# Designing a minibinder for a YbaB/EbfC family protein

The target is a YbaB/EbfC family DNA-binding protein from Mycobacteriales, or possibly one domain of it. Its site combines a strand, adjoining loops and helical segments, with both hydrophobic and charged side chains.

Target sequence: MTEPAHFAGAAVSRSGLISVETTETGLPLSISVDPSELGRDPEQLARDIVRLCRQAANRAKLMRRAALTEVGVGEDIMKRLGLPTADAVALQEAAEEDEIGYDPGSWLRTAYE

Starting binder sequence: MRLEELKKEKKKIQKKLGAAKKALEGAYKIAYESEDKSEEEKEELKEVMKALSRQIVKLKEELNEVKREIKEEEEKEEEEEEE

Predicted structure:
Amino acid sequence: MTEPAHFAGAAVSRSGLISVETTETGLPLSISVDPSELGRDPEQLARDIVRLCRQAANRAKLMRRAALTEVGVGEDIMKRLGLPTADAVALQEAAEEDEIGYDPGSWLRTAYE
Amino acid sequence: MRLEELKKEKKKIQKKLGAAKKALEGAYKIAYESEDKSEEEKEELKEVMKALSRQIVKLKEELNEVKREIKEEEEKEEEEEEE
């Protein structure tokens, strides 16, 4: 069986000032940093880049998952191959953005206490 | 004018180069100078460093090309003034 070439994923920071493209394993293929990021702390900038690379890798894996689904590969095999589900990627991205978790403002409209 | 556009492009490339170098500095500090990061995170940063280094090389090549174009345009203007 011949796999398609390879899948590349992309991710962009919330501000749009940092963008990355990676392989399925998170190997960076391209990194773009806007000059306005010169004012940021270097370590925070690097952490943002790593976070985006993880997001891009997961998105590339979702593309492979979709391709394998098209040819009838079952969930047991996809799990063995380490391919995340769309729901798992969404949860991970929410956790990395440090926001949506279990305290999203809109669906907990009332003060619970 | 062409010369002014080339000088604007030069400044833009210099700023992009600075941003890439700052990111590389940050990745280096975490990968080699941080005491509380996992080996997996450090390896991720080393791969980011490699990609940024390739980007920096490309930007330096672009900068050198623009500098050559600027020099050529300045020489043309010099010849015209001697006329």

The 83-residue binder meets the site with two helices. Each candidate makes one or more swaps in the working design, the best binder so far. All structures and binding effects here are computed predictions, not measurements.

## 1. Ile30Tyr and Val48Leu

Q: Would Ile30Tyr with Val48Leu help or hurt the interaction?

A: Hurt, badly, by prediction. In the starting binder, Ile30 on helix 1 lies against target Glu43 and Arg47, and Val48 on helix 2 meets target Ile49. The candidate cannot be placed reliably on the target, so neither larger side chain can be singled out.

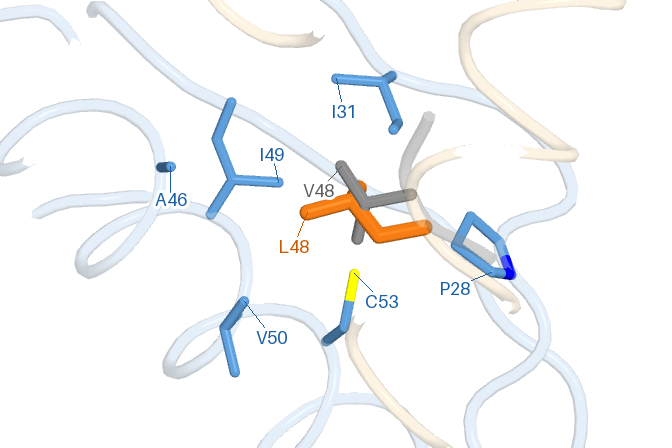
Val48Leu, with the old side chain gray, the new one orange and target residues, including Ile31, Ile49 and Val50, blue. Throughout, dashed lines are the polar contacts of just the one model drawn; the text counts only contacts that most of the models share.

## 2. Ile30Leu

Q: Imagine a binder differing from the working design only by Ile30Leu. How would its affinity compare?

A: Predicted affinity is higher. Leucine keeps the contacts with target Glu43 and Arg47 and adds Ala46. Moving the side chain's branch away from the backbone probably improves its fit against the target helix. Leu30 joins the working design.

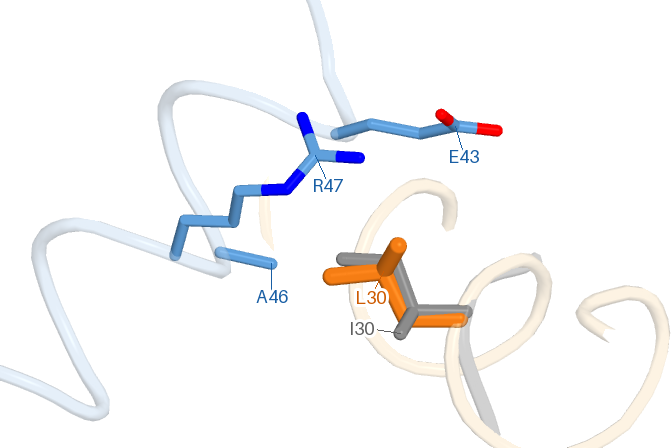
Ile30Leu beside target Glu43, Ala46 and Arg47.

## 3. Glu81Gly

Q: How should Glu81Gly rank against the working design?

A: About level in predicted binding. Position 81, near the end of binder helix 2, makes no lasting target contact with either residue, which probably explains its tolerance. The swap is not kept.

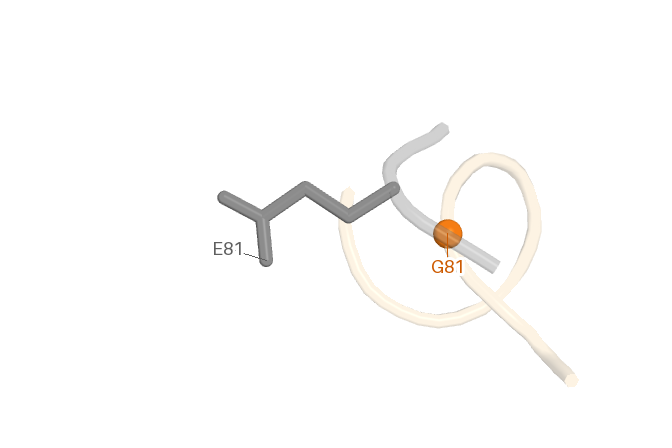
Glu81Gly, with no target residue near enough to draw.

## 4. Ala23Val and Glu44Leu

Q: Hypothetically, would Ala23Val with Glu44Leu make binding worse or better?

A: Far worse, as modelled. On helix 1, Ala23 touches target Leu45, and valine adds Val33 and Ile49. On helix 2, Leu44 trades glutamate's salt bridge to target Arg54 for contacts with Val50 and Cys53. Binder Glu41 picks up a bridge to that arginine, but the binder's own Arg54 loses its hydrogen bond to the target Pro28 backbone. Either swap could be responsible.

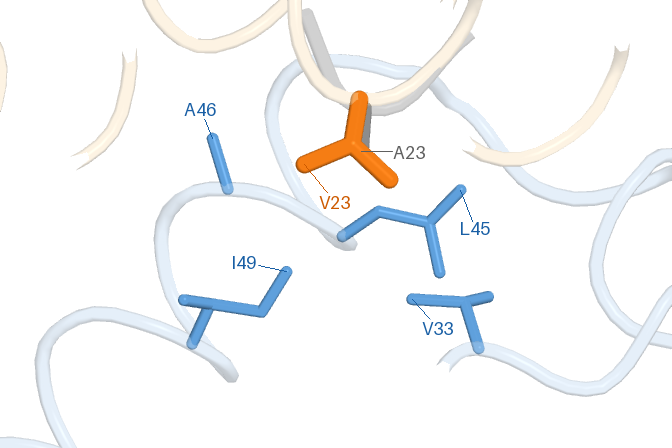
Ala23Val among target Val33, Leu45, Ala46 and Ile49.

## 5. Ala19Leu

Q: Would Ala19Leu help or hurt the interaction?

A: It is predicted to hurt greatly. Ala19 on helix 1 rests against target Val33, while leucine also reaches Asp34, Pro35, Glu37 and Leu38. Meanwhile, binder Ala51 loses target Ile31, and binder Arg54 loses its hydrogen bond to target Pro28. The extra bulk may shift the binder, disturbing contacts on its other helix.

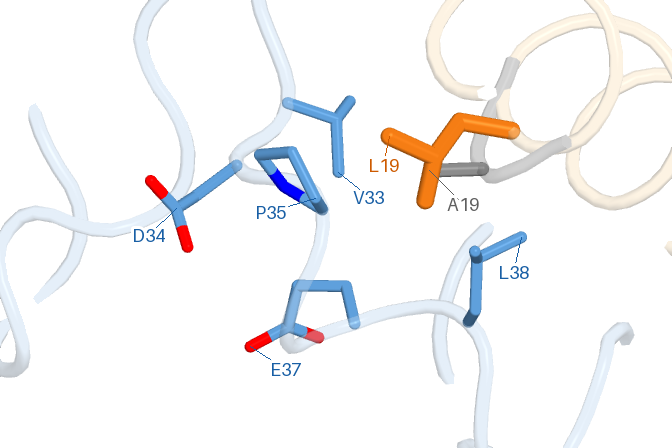
Ala19Leu near target Val33, Pro35 and Leu38.

## 6. Glu44Asp

Q: Imagine changing the working design only by Glu44Asp. How would its affinity compare?

A: Computed affinity is lower. Both acids form a salt bridge with target Arg54, so the contacts do not explain the drop. The shorter aspartate may make that bridge with poorer geometry.

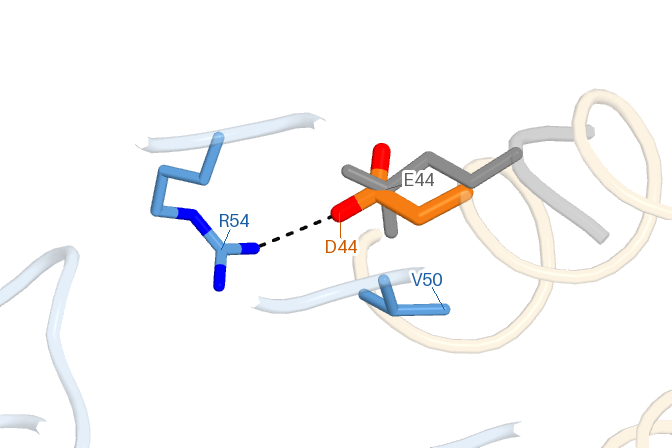
Glu44Asp beside target Val50 and Arg54.

## 7. Glu44His

Q: How should Glu44His rank against the working design?

A: Far below it in predicted binding. Histidine hydrogen-bonds to the target Gly26 backbone and touches Val50 and Cys53, but the salt bridge to target Arg54 disappears. Since aspartate costs less, negative charge here seems worth more than these new contacts.

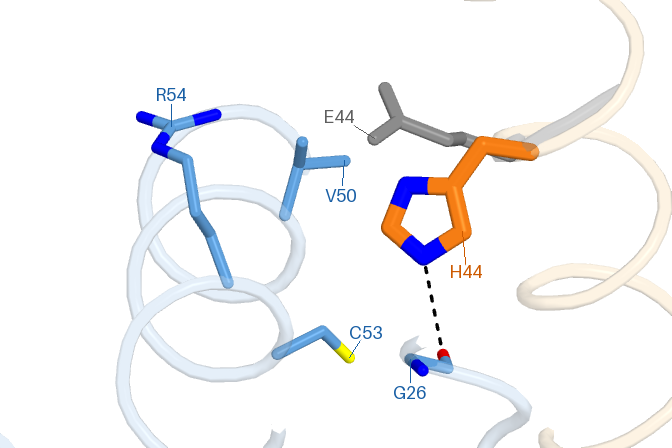
Glu44His with target Gly26, Val50, Cys53 and Arg54.

## 8. Ala23Ser and Glu44Asp

Q: Hypothetically, would Ala23Ser with Glu44Asp make binding worse or better?

A: Much worse, by prediction. Where Ala23 sits against target Leu45, serine only grazes it, along with Val33, Ala46 and Ile49. Asp44 now just brushes target Val50 and Arg54, without the salt bridge. Glu44Asp alone does less harm, suggesting that a polar serine in hydrophobic surroundings adds to the loss.

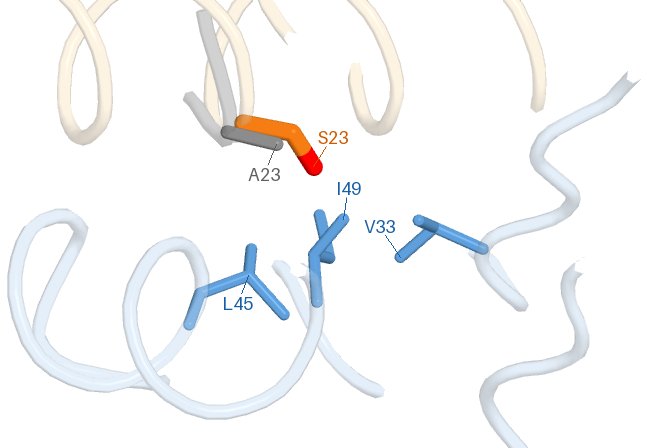
Ala23Ser near target Val33, Leu45 and Ile49.

## 9. Gly26Asn and Ala27Met

Q: Would Gly26Asn with Ala27Met help or hurt the interaction?

A: The pair is predicted to hurt severely. On helix 1, Gly26 skims target Pro42, Glu43 and Ala46, and Ala27 also skims target Ala46. No dependable bound arrangement emerges for the candidate. The helices may pass too closely for larger side chains, though the swaps' effects cannot be separated.

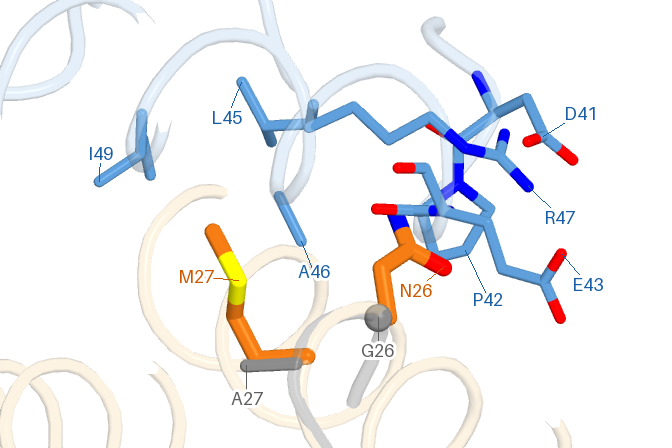
Gly26Asn and Ala27Met, overlaid on the earlier design's pose, near target Pro42, Glu43 and Ala46.

## 10. Val48Glu

Q: Imagine Val48Glu as the only difference from the working design. How would affinity compare?

A: It is expected to be far lower. Valine makes a hydrophobic contact with target Ile49, whereas the glutamate candidate's placement is uncertain. Burying a charge against a nonpolar surface is a plausible cost.

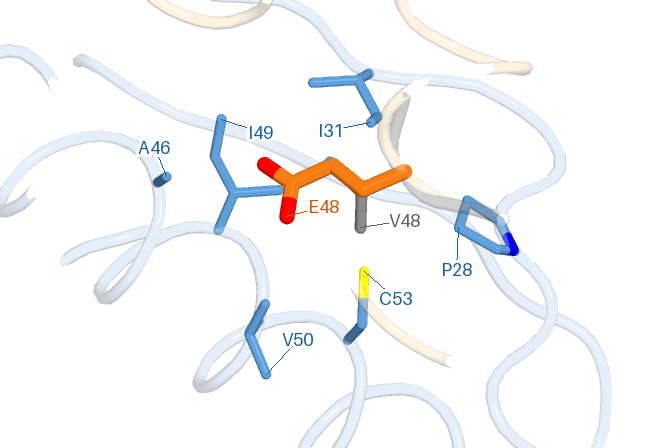
Val48Glu, overlaid on the earlier design's pose, near target Ile31, Ile49 and Val50.

## 11. Lys16Arg

Q: How should Lys16Arg rank against the working design?

A: Roughly level in modelled binding. Both long, positive side chains reach from helix 1 to target Pro35, apparently doing the same job. The working design keeps Lys16.

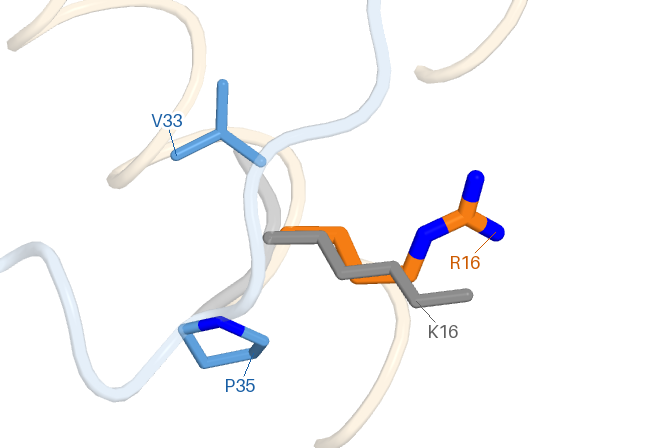
Lys16Arg beside target Val33 and Pro35.

## 12. Lys12Arg and Ala19Asn

Q: Hypothetically, would Lys12Arg with Ala19Asn make binding worse or better?

A: Far worse, as computed. Beforehand, Lys12 on helix 1 lightly brushes target Pro35, and Ala19 meets target Val33. Afterwards, the complex is too uncertain to read contacts from. Crowding at position 19 would agree with the Ala19Leu result, but neither swap is tested alone.

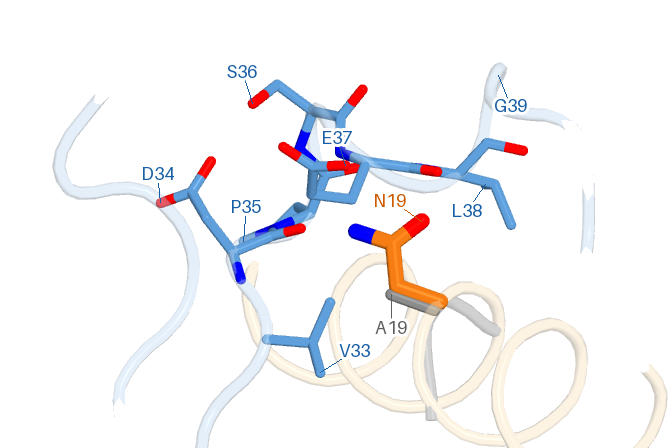
Ala19Asn, overlaid on the earlier design's pose, near target Val33, Pro35 and Leu38.

## 13. Lys15Val and Ala51Gly

Q: Would Lys15Val with Ala51Gly help or hurt the interaction?

A: Hurt, by a large predicted margin. Position 15 on helix 1 touches target Pro35 either way. On helix 2, Ala51 nestles against target Pro28 and Ile31, while glycine merely grazes Leu27 and Pro28.

Binder Ala23 loses target Leu45, binder Glu47 loses target Leu27, and binder Val48 moves from target Ile49 to Val50, although binder Glu44 gains packing against target Arg54. This suggests a shifted interface. Both new residues also favor helices less than those they replace, so either could contribute.

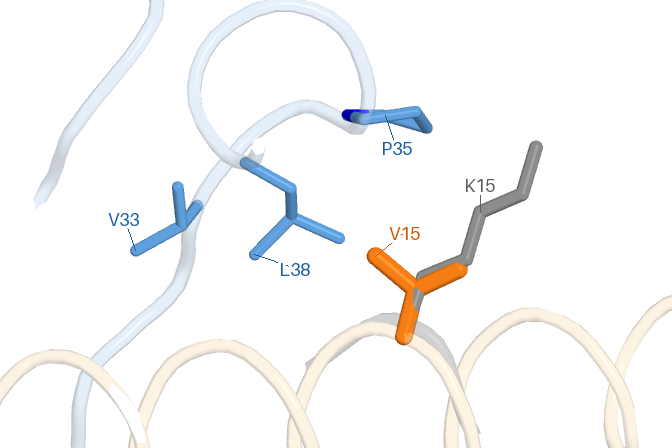
Lys15Val, with the old binder overlaid on the new pose, near target Val33, Pro35 and Leu38.

## 14. Val48Tyr

Q: Imagine the working design with only Val48Tyr changed. How would its affinity compare?

A: Predicted affinity is much lower. Valine lies against target Ile49, but with tyrosine no trustworthy complex emerges. The ring may be too large. Together with Val48Glu, this suggests that the position needs a compact, nonpolar side chain.

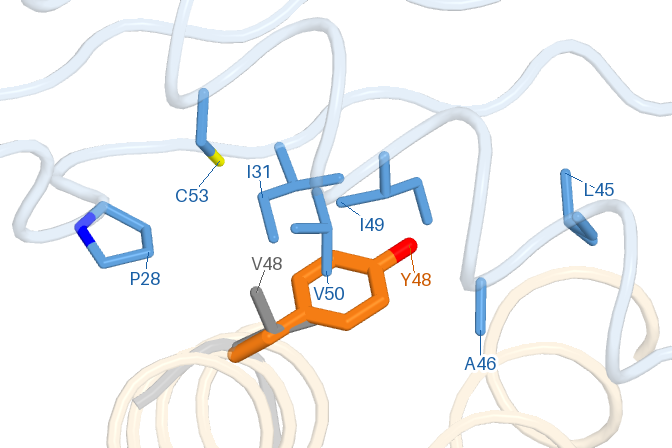
Val48Tyr, overlaid on the earlier design's pose, near target Ile31, Ile49 and Cys53.

## 15. Ala20Leu and Glu47Gln

Q: How should Ala20Leu with Glu47Gln rank against the working design?

A: Above it in predicted binding. Ala20 on helix 1 has no consistent target contact, whereas leucine reaches target Val33. On helix 2, Glu47 touches target Leu27 and Pro28, and glutamine retains only Leu27. Binder Gln55 gains packing against target Ser30 and Ile31, while binder Ala51 loses target Ile31.

Better cover of hydrophobic Val33 is a plausible benefit, but neither swap can take the credit alone. Both join the working design.

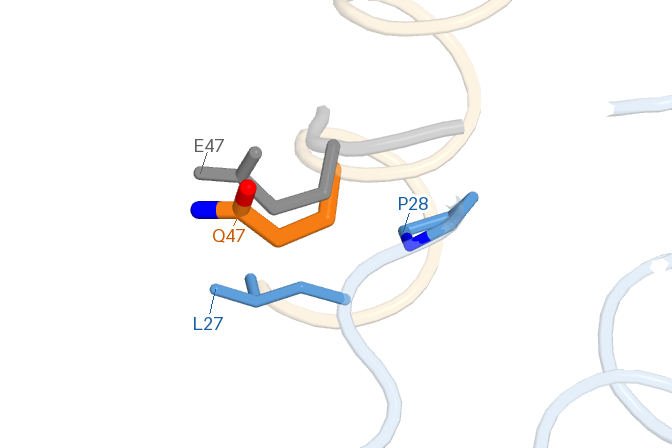
Glu47Gln beside target Leu27 and Pro28.

## 16. Leu30Ile and Glu41Gly

Q: Hypothetically, would Leu30Ile with Glu41Gly make binding worse or better?

A: Far worse, by prediction. Isoleucine keeps target Glu43 and Arg47 but gives up Ala46. On helix 2, Gly41 lacks glutamate's faint contact with target Arg54.

Binder Lys22 loses a hydrogen bond to the target Arg40 backbone, and binder Val48 replaces binder Leu45 against target Val50. Binder Glu33 approaches the like-charged target Glu43, while binder Lys37 leaves the like-charged target Arg47. Candidate 2 suggests that the reversal costs something, and glycine may also loosen the helix.

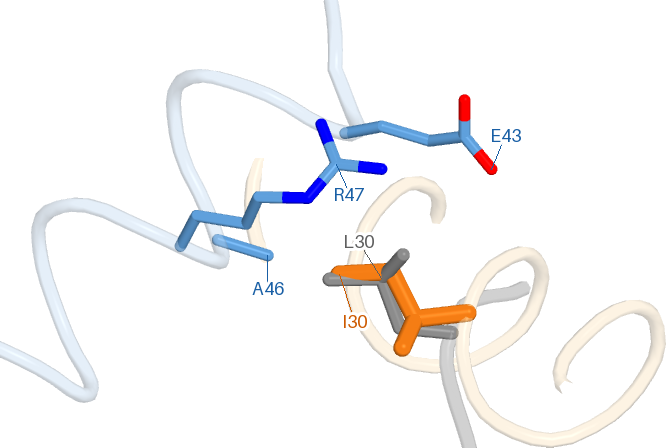
Leu30Ile beside target Glu43, Ala46 and Arg47.

## 17. Ala19Leu

Q: With Leu20 now present, would Ala19Leu help or hurt?

A: It again hurts predicted binding greatly. Leu19 extends beyond alanine's partner, target Val33, to Asp34, Pro35, Glu37 and Leu38. Binder Lys15 loses target Pro35, and binder Leu20 loses target Val33. The larger residue seems to gain contacts at its neighbors' expense.

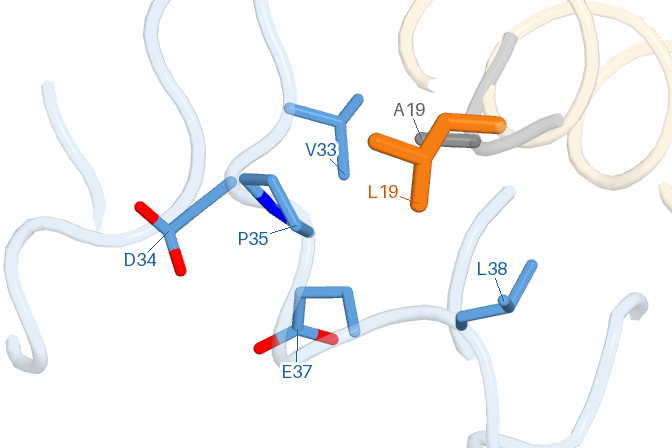
Ala19Leu among target Val33, Asp34, Pro35, Glu37 and Leu38.

## 18. Lys12Phe and Ala19Leu

Q: Imagine the working design with Lys12Phe and Ala19Leu. How would its affinity compare?

A: Modelled affinity is far lower. Neither lysine nor phenylalanine at position 12 holds a target contact. Leu19 again spreads from target Val33 to Asp34, Pro35, Glu37 and Leu38, and binder Leu20 loses target Val33. Ala19Leu, very costly alone, is probably enough to explain the result.

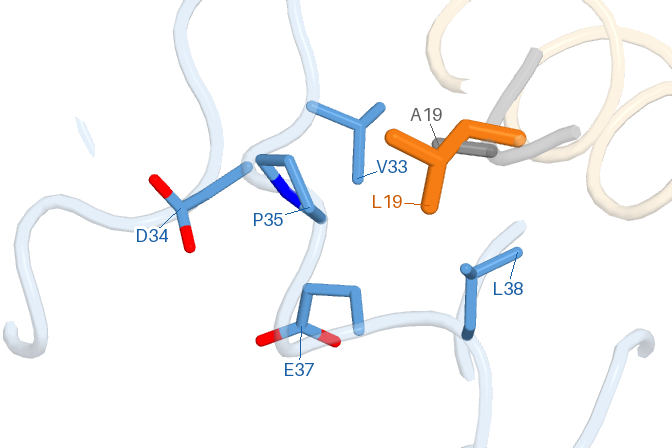
Ala19Leu beside target Val33, Pro35 and Glu37.

## What this target wants from a binder

The best design overall is candidate 15, which carries Ala20Leu, Ile30Leu and Glu47Gln. It is predicted to bind far better than the starting binder, through a confidently modelled interface.

Final sequence: MRLEELKKEKKKIQKKLGALKKALEGAYKLAYESEDKSEEEKEELKQVMKALSRQIVKLKEELNEVKREIKEEEEKEEEEEEE

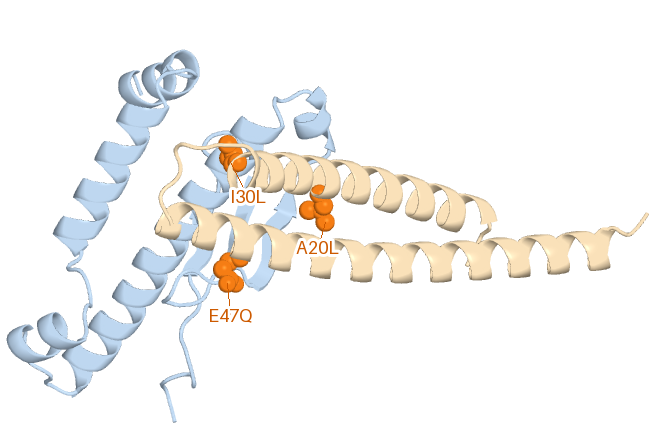
The whole final complex, with the target pale blue, the binder pale orange and side chains that differ from the start as orange spheres.

On binder helix 1, the predictions favor leucine at 30, against target Glu43, Ala46 and Arg47, and a small alanine at 19, against target Val33. Leucine at 20 also reaches that valine, though it is tested only alongside Gln47. Paired swaps tentatively support keeping Ala23, Gly26 and Ala27 as they are. Binder Lys22, never varied, hydrogen-bonds to the target backbone at Leu38 and Arg40.

On helix 2, they favor glutamate at 44, with the charge and length to meet target Arg54, and compact, hydrophobic valine at 48, against target Ile49. Binder Gln47, Ala51, Leu52, Arg54 and Gln55 line the target from Leu27 to Ile31 with packing and hydrogen bonds to its backbone, though their individual contributions are untested.

The predictions argue against bulk at 19, a charge or large ring at 48, and a shorter or neutral residue at 44. Less certainly, they discourage glycine at 41 or 51. Overall, they favor side chains that add contact while leaving the surrounding interface largely in place.